Target, an acyl carrier protein from Streptomycetaceae (possibly one domain of it): MQPEFDEVEIRRLVTKQVESLTGTSAGEDDDLFDLGLTSANAALLSTWIEATFGVPVTMRTVFERPEIGLLVAAIAQPPGGGDRT

Starting antibody Fv: VH: DVQLQESGPSLVKPSQTLSLTCSVTGDSITSKVWSWIRKFPGNRLEYMGFVNGRGGTFYNPSLKSRISITRDTSKNQYYLDLNSVTTEDTATYYCANRGGKYWGQGTLVTVSA VL: DIVLTQSPATLSVTPGNSVSLSCRASQSIFNILHWYQQKSHESPRLLIKYASTLMSGIPSRFSGSGSGTDFTLSINSVETEDFGMYFCQQNIENPITFGGGTKLEIK

The predicted pose of the binder on its target:
Amino acid sequence: MQPEFDEVEIRRLVTKQVESLTGTSAGEDDDLFDLGLTSANAALLSTWIEATFGVPVTMRTVFERPEIGLLVAAIAQPPGGGDRT
Amino acid sequence: DVQLQESGPSLVKPSQTLSLTCSVTGDSITSKVWSWIRKFPGNRLEYMGFVNGRGGTFYNPSLKSRISITRDTSKNQYYLDLNSVTTEDTATYYCANRGGKYWGQGTLVTVSA
Amino acid sequence: DIVLTQSPATLSVTPGNSVSLSCRASQSIFNILHWYQQKSHESPRLLIKYASTLMSGIPSRFSGSGSGTDFTLSINSVETEDFGMYFCQQNIENPITFGGGTKLEIK
Repeated sequence: MQPEFDEVEIRRLVTKQVESLTGTSAGEDDDLFDLGLTSANAALLSTWIEATFGVPVTMRTVFERPEIGLLVAAIAQPPGGGDRT
Repeated sequence: DVQLQESGPSLVKPSQTLSLTCSVTGDSITSKVWSWIRKFPGNRLEYMGFVNGRGGTFYNPSLKSRISITRDTSKNQYYLDLNSVTTEDTATYYCANRGGKYWGQGTLVTVSA
Repeated sequence: DIVLTQSPATLSVTPGNSVSLSCRASQSIFNILHWYQQKSHESPRLLIKYASTLMSGIPSRFSGSGSGTDFTLSINSVETEDFGMYFCQQNIENPITFGGGTKLEIK
């Protein structure tokens, strides 16, 4: 029920996955599309996030939270009760 | 703060290779995605390609295989080579980060016999 | 390639009046649309990211709106320093593409 990852571990794993998809070092304030993410990679990232953390993150979520720290926060604290999917 | 500056010849003959350098200060070139962009007479902008933090590249298919973007991390520079130029390659060339926050001042390259 | 179509090509305005510039995408780009200003003899300057997020240091008279395929840059009470070229740009897909530009000039 509760995710098995705390926010520190979520940030570490997401950052590493973003670096793998974009080929560029990534930090919390970096913008995903500035790092080279595209719509194709965004689809891969969202699929990977759901598979890894059990959190239903869509491509829309990735587009709306283009900074890595914001995306990590959304994974760690998903919207309450599926509000506005 | 991050600064970019283009350098290279201002005149190139048709069929030759256009070669430009972008010098980056205030940040490591391994920390961002770096682009080449050109502006034609008449104010049309064209994105040419990028090199990412690990040296991977993307090239606009419109340039076919005429373009090469390389880098030298020890000099904190990245480079544009555009082969087999014609007068249609006359433009102002900019280096910039992919996010568009940092741009060089631009350098006009004229391709003329 | 995603085509961005800007209109009008030229917009003449008296300082103090407000204007809106249009950018239309050939397919949905969600909110992944950015606006640049370029004055004569200067490099492009990023004004707005993601359709509506004003960059630090950009005057609040600039604003952006839209999503999907239709986007607008608005300048409330144009100042003389605002004259120049305005470009929209998408980076949701490679290659990055720019609109053809709108020239904002004094009436």

The site combines a loop around Gly23 and Thr24, the acidic pair Asp31 and Asp34, a stretch from Leu35 to Ser39, and hydrophobic side chains including Phe33 and Phe63. Antibody residues are marked HC (heavy chain) or LC (light chain) and numbered sequentially along each chain; unmarked residues belong to the target. All structures and binding effects here are computed, and none is measured.

The starting Fv is the first reference, and each design is built on the current reference and compared with it.

## Design 1

HC V33A with HC R98S is predicted to be strongly deleterious. In the reference, HC Val33 in CDR-H1 rests against Thr24 and Leu35, while HC Arg98 in CDR-H3 contacts Gly36 and hydrogen-bonds to the Phe33 backbone. Shorter side chains may not reach these partners, though the variant cannot be placed reliably.

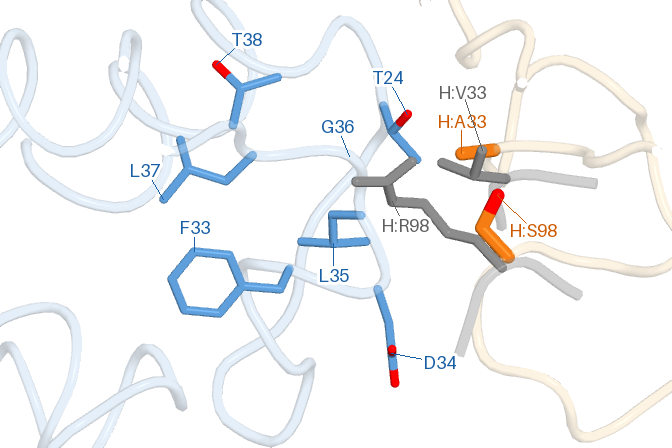
HC R98S and V33A near Thr24, Phe33, Leu35 and Gly36, with old side chains gray, new ones orange and target residues blue. In every panel, a dashed line is a polar contact in that particular model; the description keeps to bonds found in a majority of the models.

## Design 2

Combining HC G53N, LC N31L and LC I92Y makes the modelled interaction much weaker. HC Gly53 normally forms backbone hydrogen bonds with Gly23 and Thr24, LC Ile92 forms one with Ser39, and LC Asn31 grazes Phe63. Added bulk could crowd these close backbone approaches, but no dependable structure shows this.

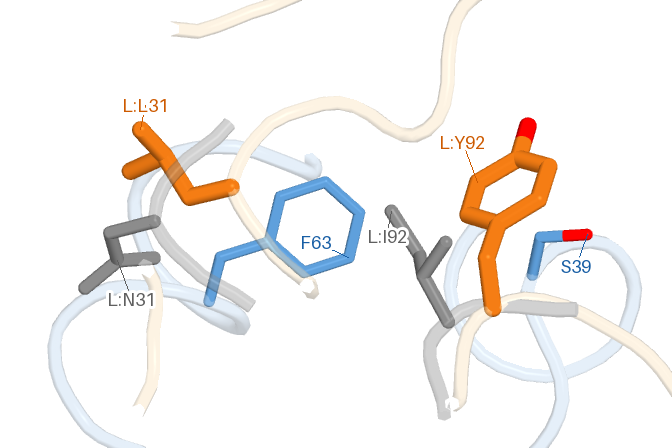
LC I92Y and N31L beside Ser39 and Phe63.

## Design 3

HC R98F, LC K49R and LC I92T together are predicted to impair binding severely. The swaps alter three contact points, including the framework residue LC Lys49, which forms salt bridges with Asp31 and Asp34. The new binding geometry is uncertain, and no single swap can be blamed.

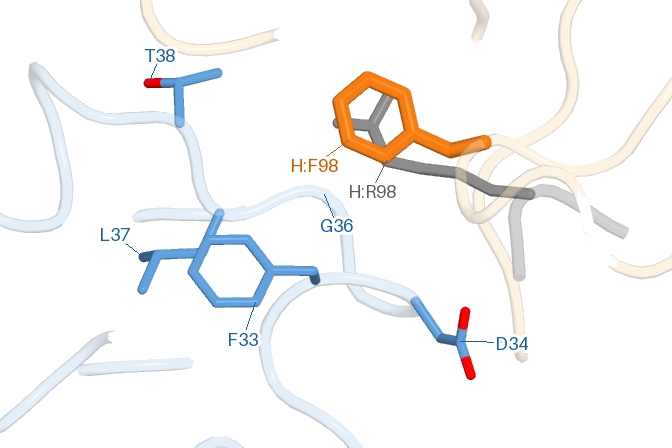
HC R98F near Phe33, Asp34 and Gly36.

## Design 4

With HC G53S, HC G99D and LC N31A, the modelled interaction gets weaker. HC Gly99 lies at the edge of Asp34, so a carboxylate here might be repelled. That remains a guess, since the model settles on no clear arrangement.

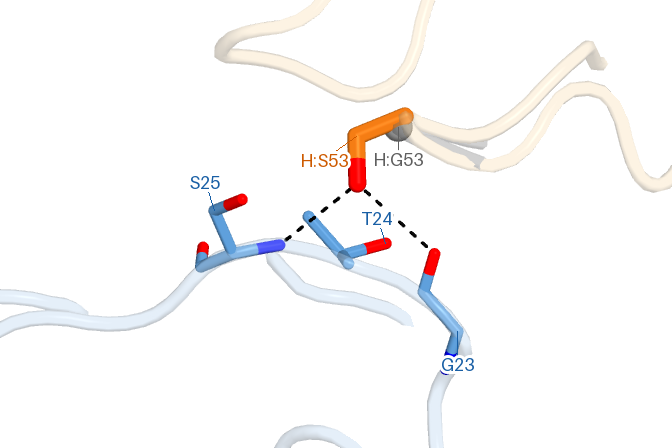
HC G53S beside Gly23, Thr24 and Ser25.

## Design 5

HC G99R plus LC E93T is predicted to be highly deleterious. The original residues only brush Asp34 and Ser39, respectively, and the variant has no reliable placement, so contacts do not explain the loss.

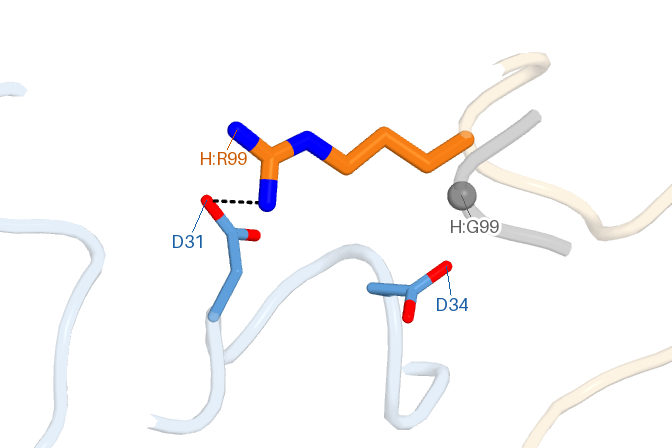
HC G99R near Asp31 and Asp34.

## Design 6

LC Y50R, in CDR-L2, is predicted to improve binding. The tyrosine hydrogen-bonds to Asp31 and lies against Phe33 and Pro66. Arginine keeps the Pro66 contact and forms salt bridges with Asp31 and Glu67, suggesting that this acidic patch prefers a cation to a ring. LC Asn91 also gains hydrogen bonds to Asp34 and the Phe33 backbone, while LC Lys49 loses its bridge to Asp31. This design becomes the reference.

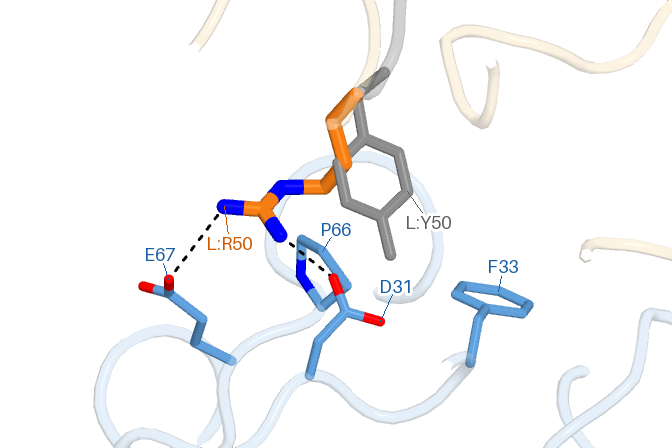
LC Y50R among Asp31, Phe33, Pro66 and Glu67.

## Design 7

HC N52F, HC R98Y and LC R50Y greatly weaken the modelled interaction. They remove the new salt-bridging arginine and two HC side chains that hydrogen-bond to the backbone at Thr22 and Phe33. Where the three rings would sit is unresolved.

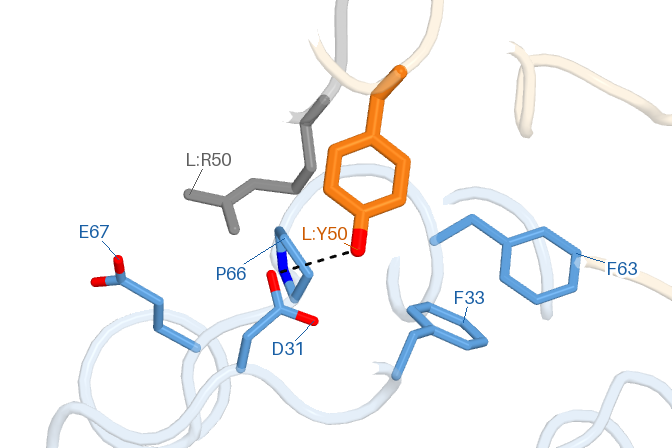
LC R50Y near Asp31, Phe33, Pro66 and Glu67.

## Design 8

HC R54Y with LC E93D is predicted to be beneficial. In CDR-H2, HC Tyr54 gives up the arginine's hydrogen bond to the Glu19 backbone but keeps the backbone pairing with Gly23, and its ring covers Glu19, Gly23 and Thr24. In CDR-L3, the shorter LC Asp93 retains a hydrogen bond to Ser39 and adds one to its backbone. Either gain may outweigh the lost bond between LC Asn91 and Phe33. Both swaps are carried forward.

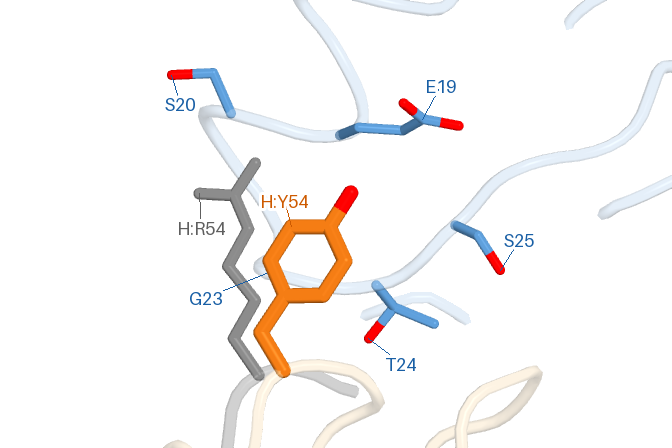
HC R54Y beside Glu19, Gly23 and Thr24.

## Design 9

The modelled interaction gets stronger with LC I32V, I92S and P95L. LC Ser92 sheds the isoleucine's packing against Phe33 and Phe63 but makes a second backbone hydrogen bond to Ser39. LC Val32 reaches Phe63 as well as Phe33, while LC position 95 has no lasting contact before or after.

The smaller side chains may let CDR-L1 settle closer: LC Phe30 gains contacts with Ser39 and Met59, and LC Asn31 bonds to the Phe63 backbone. HC Asn52, LC Asn91 and LC Asp93 each lose a hydrogen bond. All three swaps enter the reference.

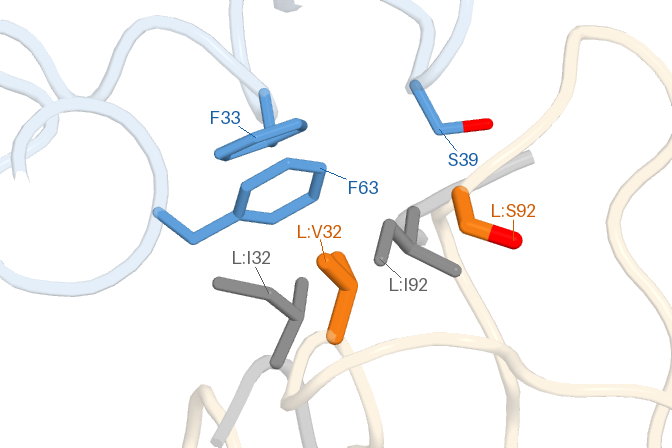
LC I92S and I32V near Phe33, Ser39 and Phe63.

## Design 10

LC N94L alone is predicted to impair binding sharply. The asparagine skims Gly36 and Thr38, whereas leucine packs against Thr38. This added contact does not explain the result; the asparagine may instead help shape CDR-L3.

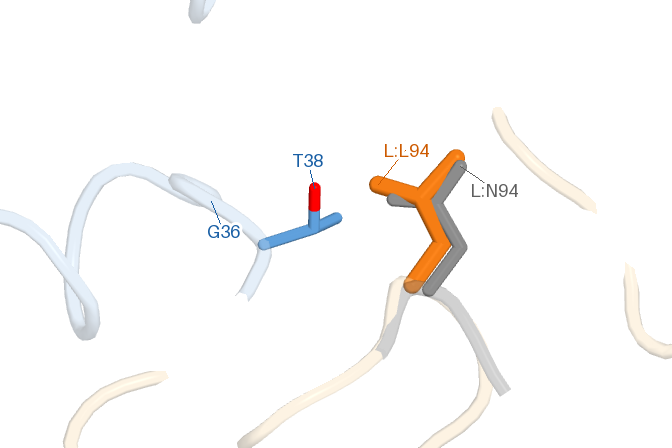
LC N94L beside Gly36 and Thr38.

## Design 11

HC Y54L, LC F30W and LC R50K are jointly predicted to be deleterious. HC Leu54 lacks the Thr24 contact and the Glu19 hydrogen bond that tyrosine makes in the current reference. LC Trp30 trades Ser39 for Arg60. LC Lys50 still pairs with Asp31 but leaves Pro66, and LC Lys49 loses the Asp31 bridge it has regained in the reference. Preserving charge and hydrophobicity is apparently not enough.

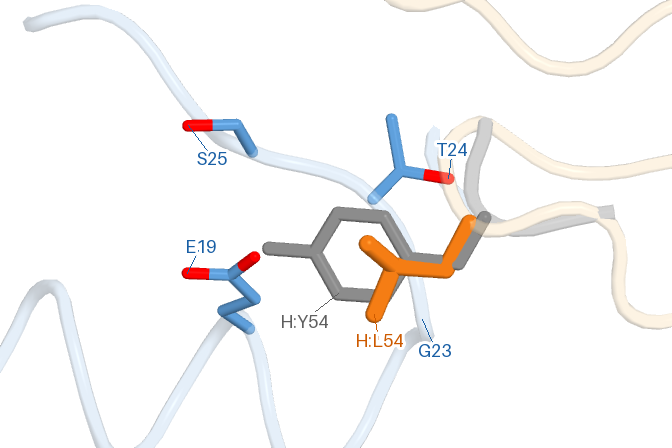
HC Y54L near Glu19, Gly23 and Thr24.

## Design 12

Pairing HC K32L with LC R50Y makes the modelled interaction far weaker. HC position 32 is marginal to Thr24 either way. The clearer change is at Asp31, where a salt bridge becomes an ordinary hydrogen bond; LC Asn31 and LC Asn91 also lose their bonds to the target backbone.

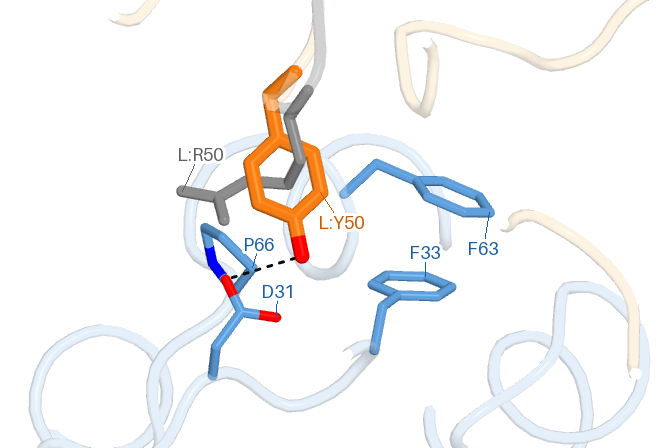
LC R50Y with Asp31, Phe33, Phe63 and Pro66.

## Design 13

On its own, LC R50Y is predicted to be strongly deleterious. Tyrosine recovers its Phe33 packing, but the Asp31 salt bridge goes, as does the bond from LC Asn91 to the Phe33 backbone. This swap could therefore account for the loss in design 12, and it supports a preference for positive charge here.

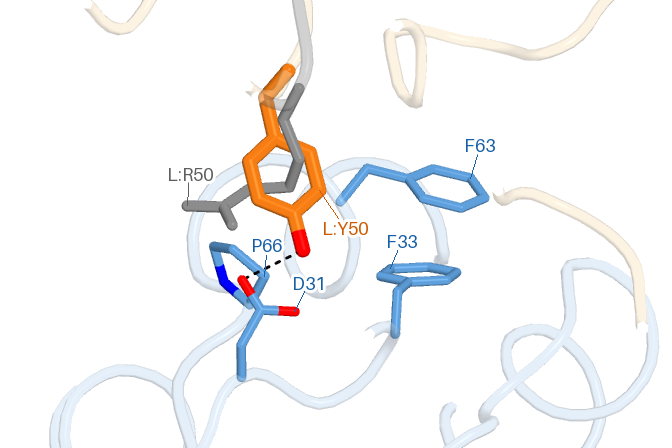
LC R50Y beside Asp31, Phe33 and Pro66.

## Design 14

HC G53S with LC F30Y is predicted to impair binding greatly. HC Ser53 touches Thr24 but loses both of glycine's hydrogen bonds, perhaps because a side chain disturbs the close fit between the loops. LC Tyr30 keeps the same packing partners, although LC Ser92 loses a bond to Ser39, so either swap may contribute.

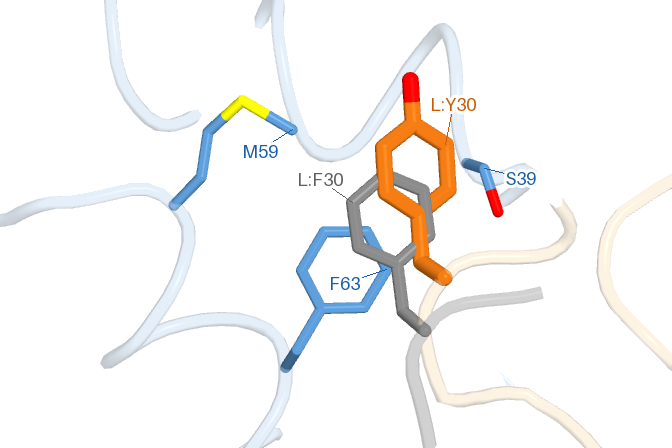
LC F30Y among Ser39, Met59 and Phe63.

## Design 15

The modelled interaction gets much weaker with HC S31R and V33R. HC Arg33 adds hydrogen bonds to the backbone of Thr22, Leu35 and Gly36. The CDR-H1 backbone, including HC Arg31, now bonds to Thr24, while HC Gly53 ceases to. Burying a large, charged side chain beside Leu35 may cost more than the new bonds return.

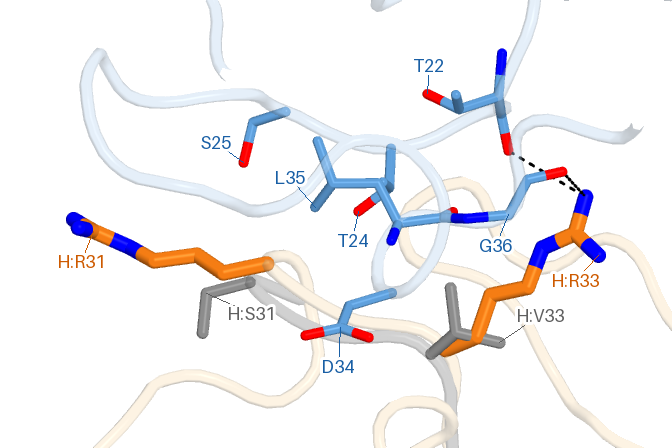
HC V33R and S31R near Thr22, Thr24, Leu35 and Gly36.

## Design 16

HC V33R plus LC F30R is predicted to be severely deleterious. Both swaps put charge at hydrophobic contacts, the first at Leu35 and the second at Met59 and Phe63. That mismatch is a plausible cause, but no trustworthy complex emerges.

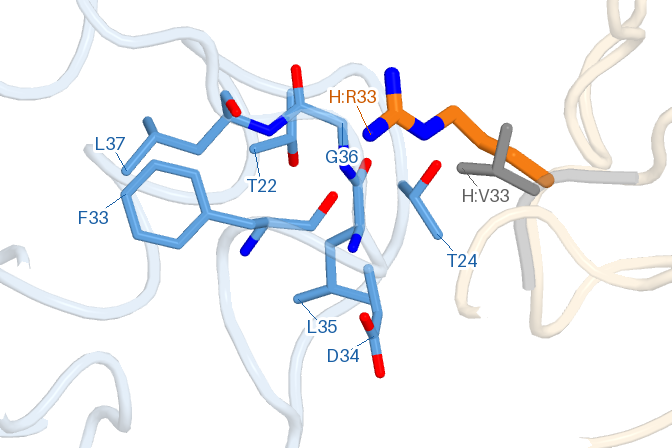
HC V33R, overlaid on the earlier design's pose, near Thr22, Thr24 and Leu35.

## Design 17

HC Y54R, LC R50Y and LC L95P, three reversions, leave the modelled interaction far weaker. HC Arg54 keeps Gly23 but loses Glu19 and Thr24, LC Tyr50 gives up the salt bridge, and LC Pro95 has no steady contact. Given design 13, the LC R50Y swap may suffice to explain this.

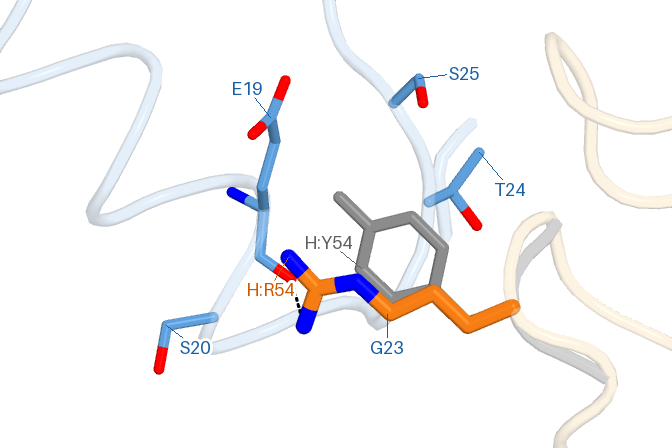
HC Y54R beside Glu19, Gly23 and Thr24.

## Final design

The best overall is design 9: VH: DVQLQESGPSLVKPSQTLSLTCSVTGDSITSKVWSWIRKFPGNRLEYMGFVNGYGGTFYNPSLKSRISITRDTSKNQYYLDLNSVTTEDTATYYCANRGGKYWGQGTLVTVSA VL: DIVLTQSPATLSVTPGNSVSLSCRASQSIFNVLHWYQQKSHESPRLLIKRASTLMSGIPSRFSGSGSGTDFTLSINSVETEDFGMYFCQQNSDNLITFGGGTKLEIK

It carries HC R54Y and LC I32V, Y50R, I92S, E93D and P95L. Its predicted binding is far better than that of the starting Fv, with moderate confidence in the modelled interface.

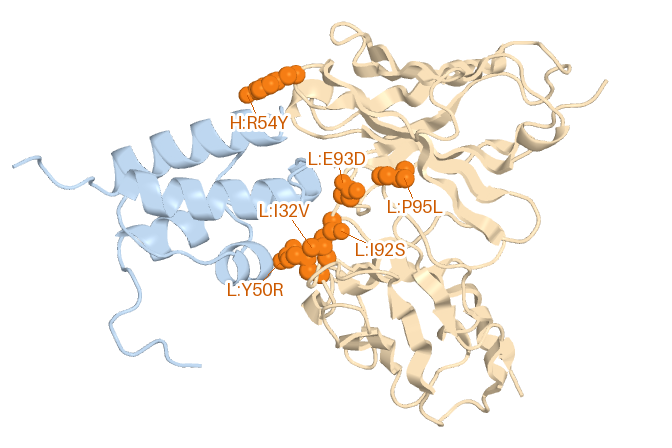
The final complex, with the target pale blue, the antibody pale orange and side chains that differ from the start as orange spheres.

## What the predictions favor

The clearest preference is for arginine at LC 50, which joins LC Lys49 at the acidic patch. The Gly23 loop appears to favor glycine at HC 53 and tyrosine at HC 54. Hydrophobic surfaces are matched by HC Val33 at Leu35, and by LC Phe30 and LC Val32 around Phe63. A small LC Ser92, next to LC Asp93, suits backbone bonding to Ser39. Apart from LC 50, these preferences rest on combined swaps.

The predictions disfavor tyrosine at LC 50 and leucine at LC 94, each tested alone. Less directly, they argue against arginine at HC 33 and against replacing HC Gly53, HC Arg98 or HC Gly99.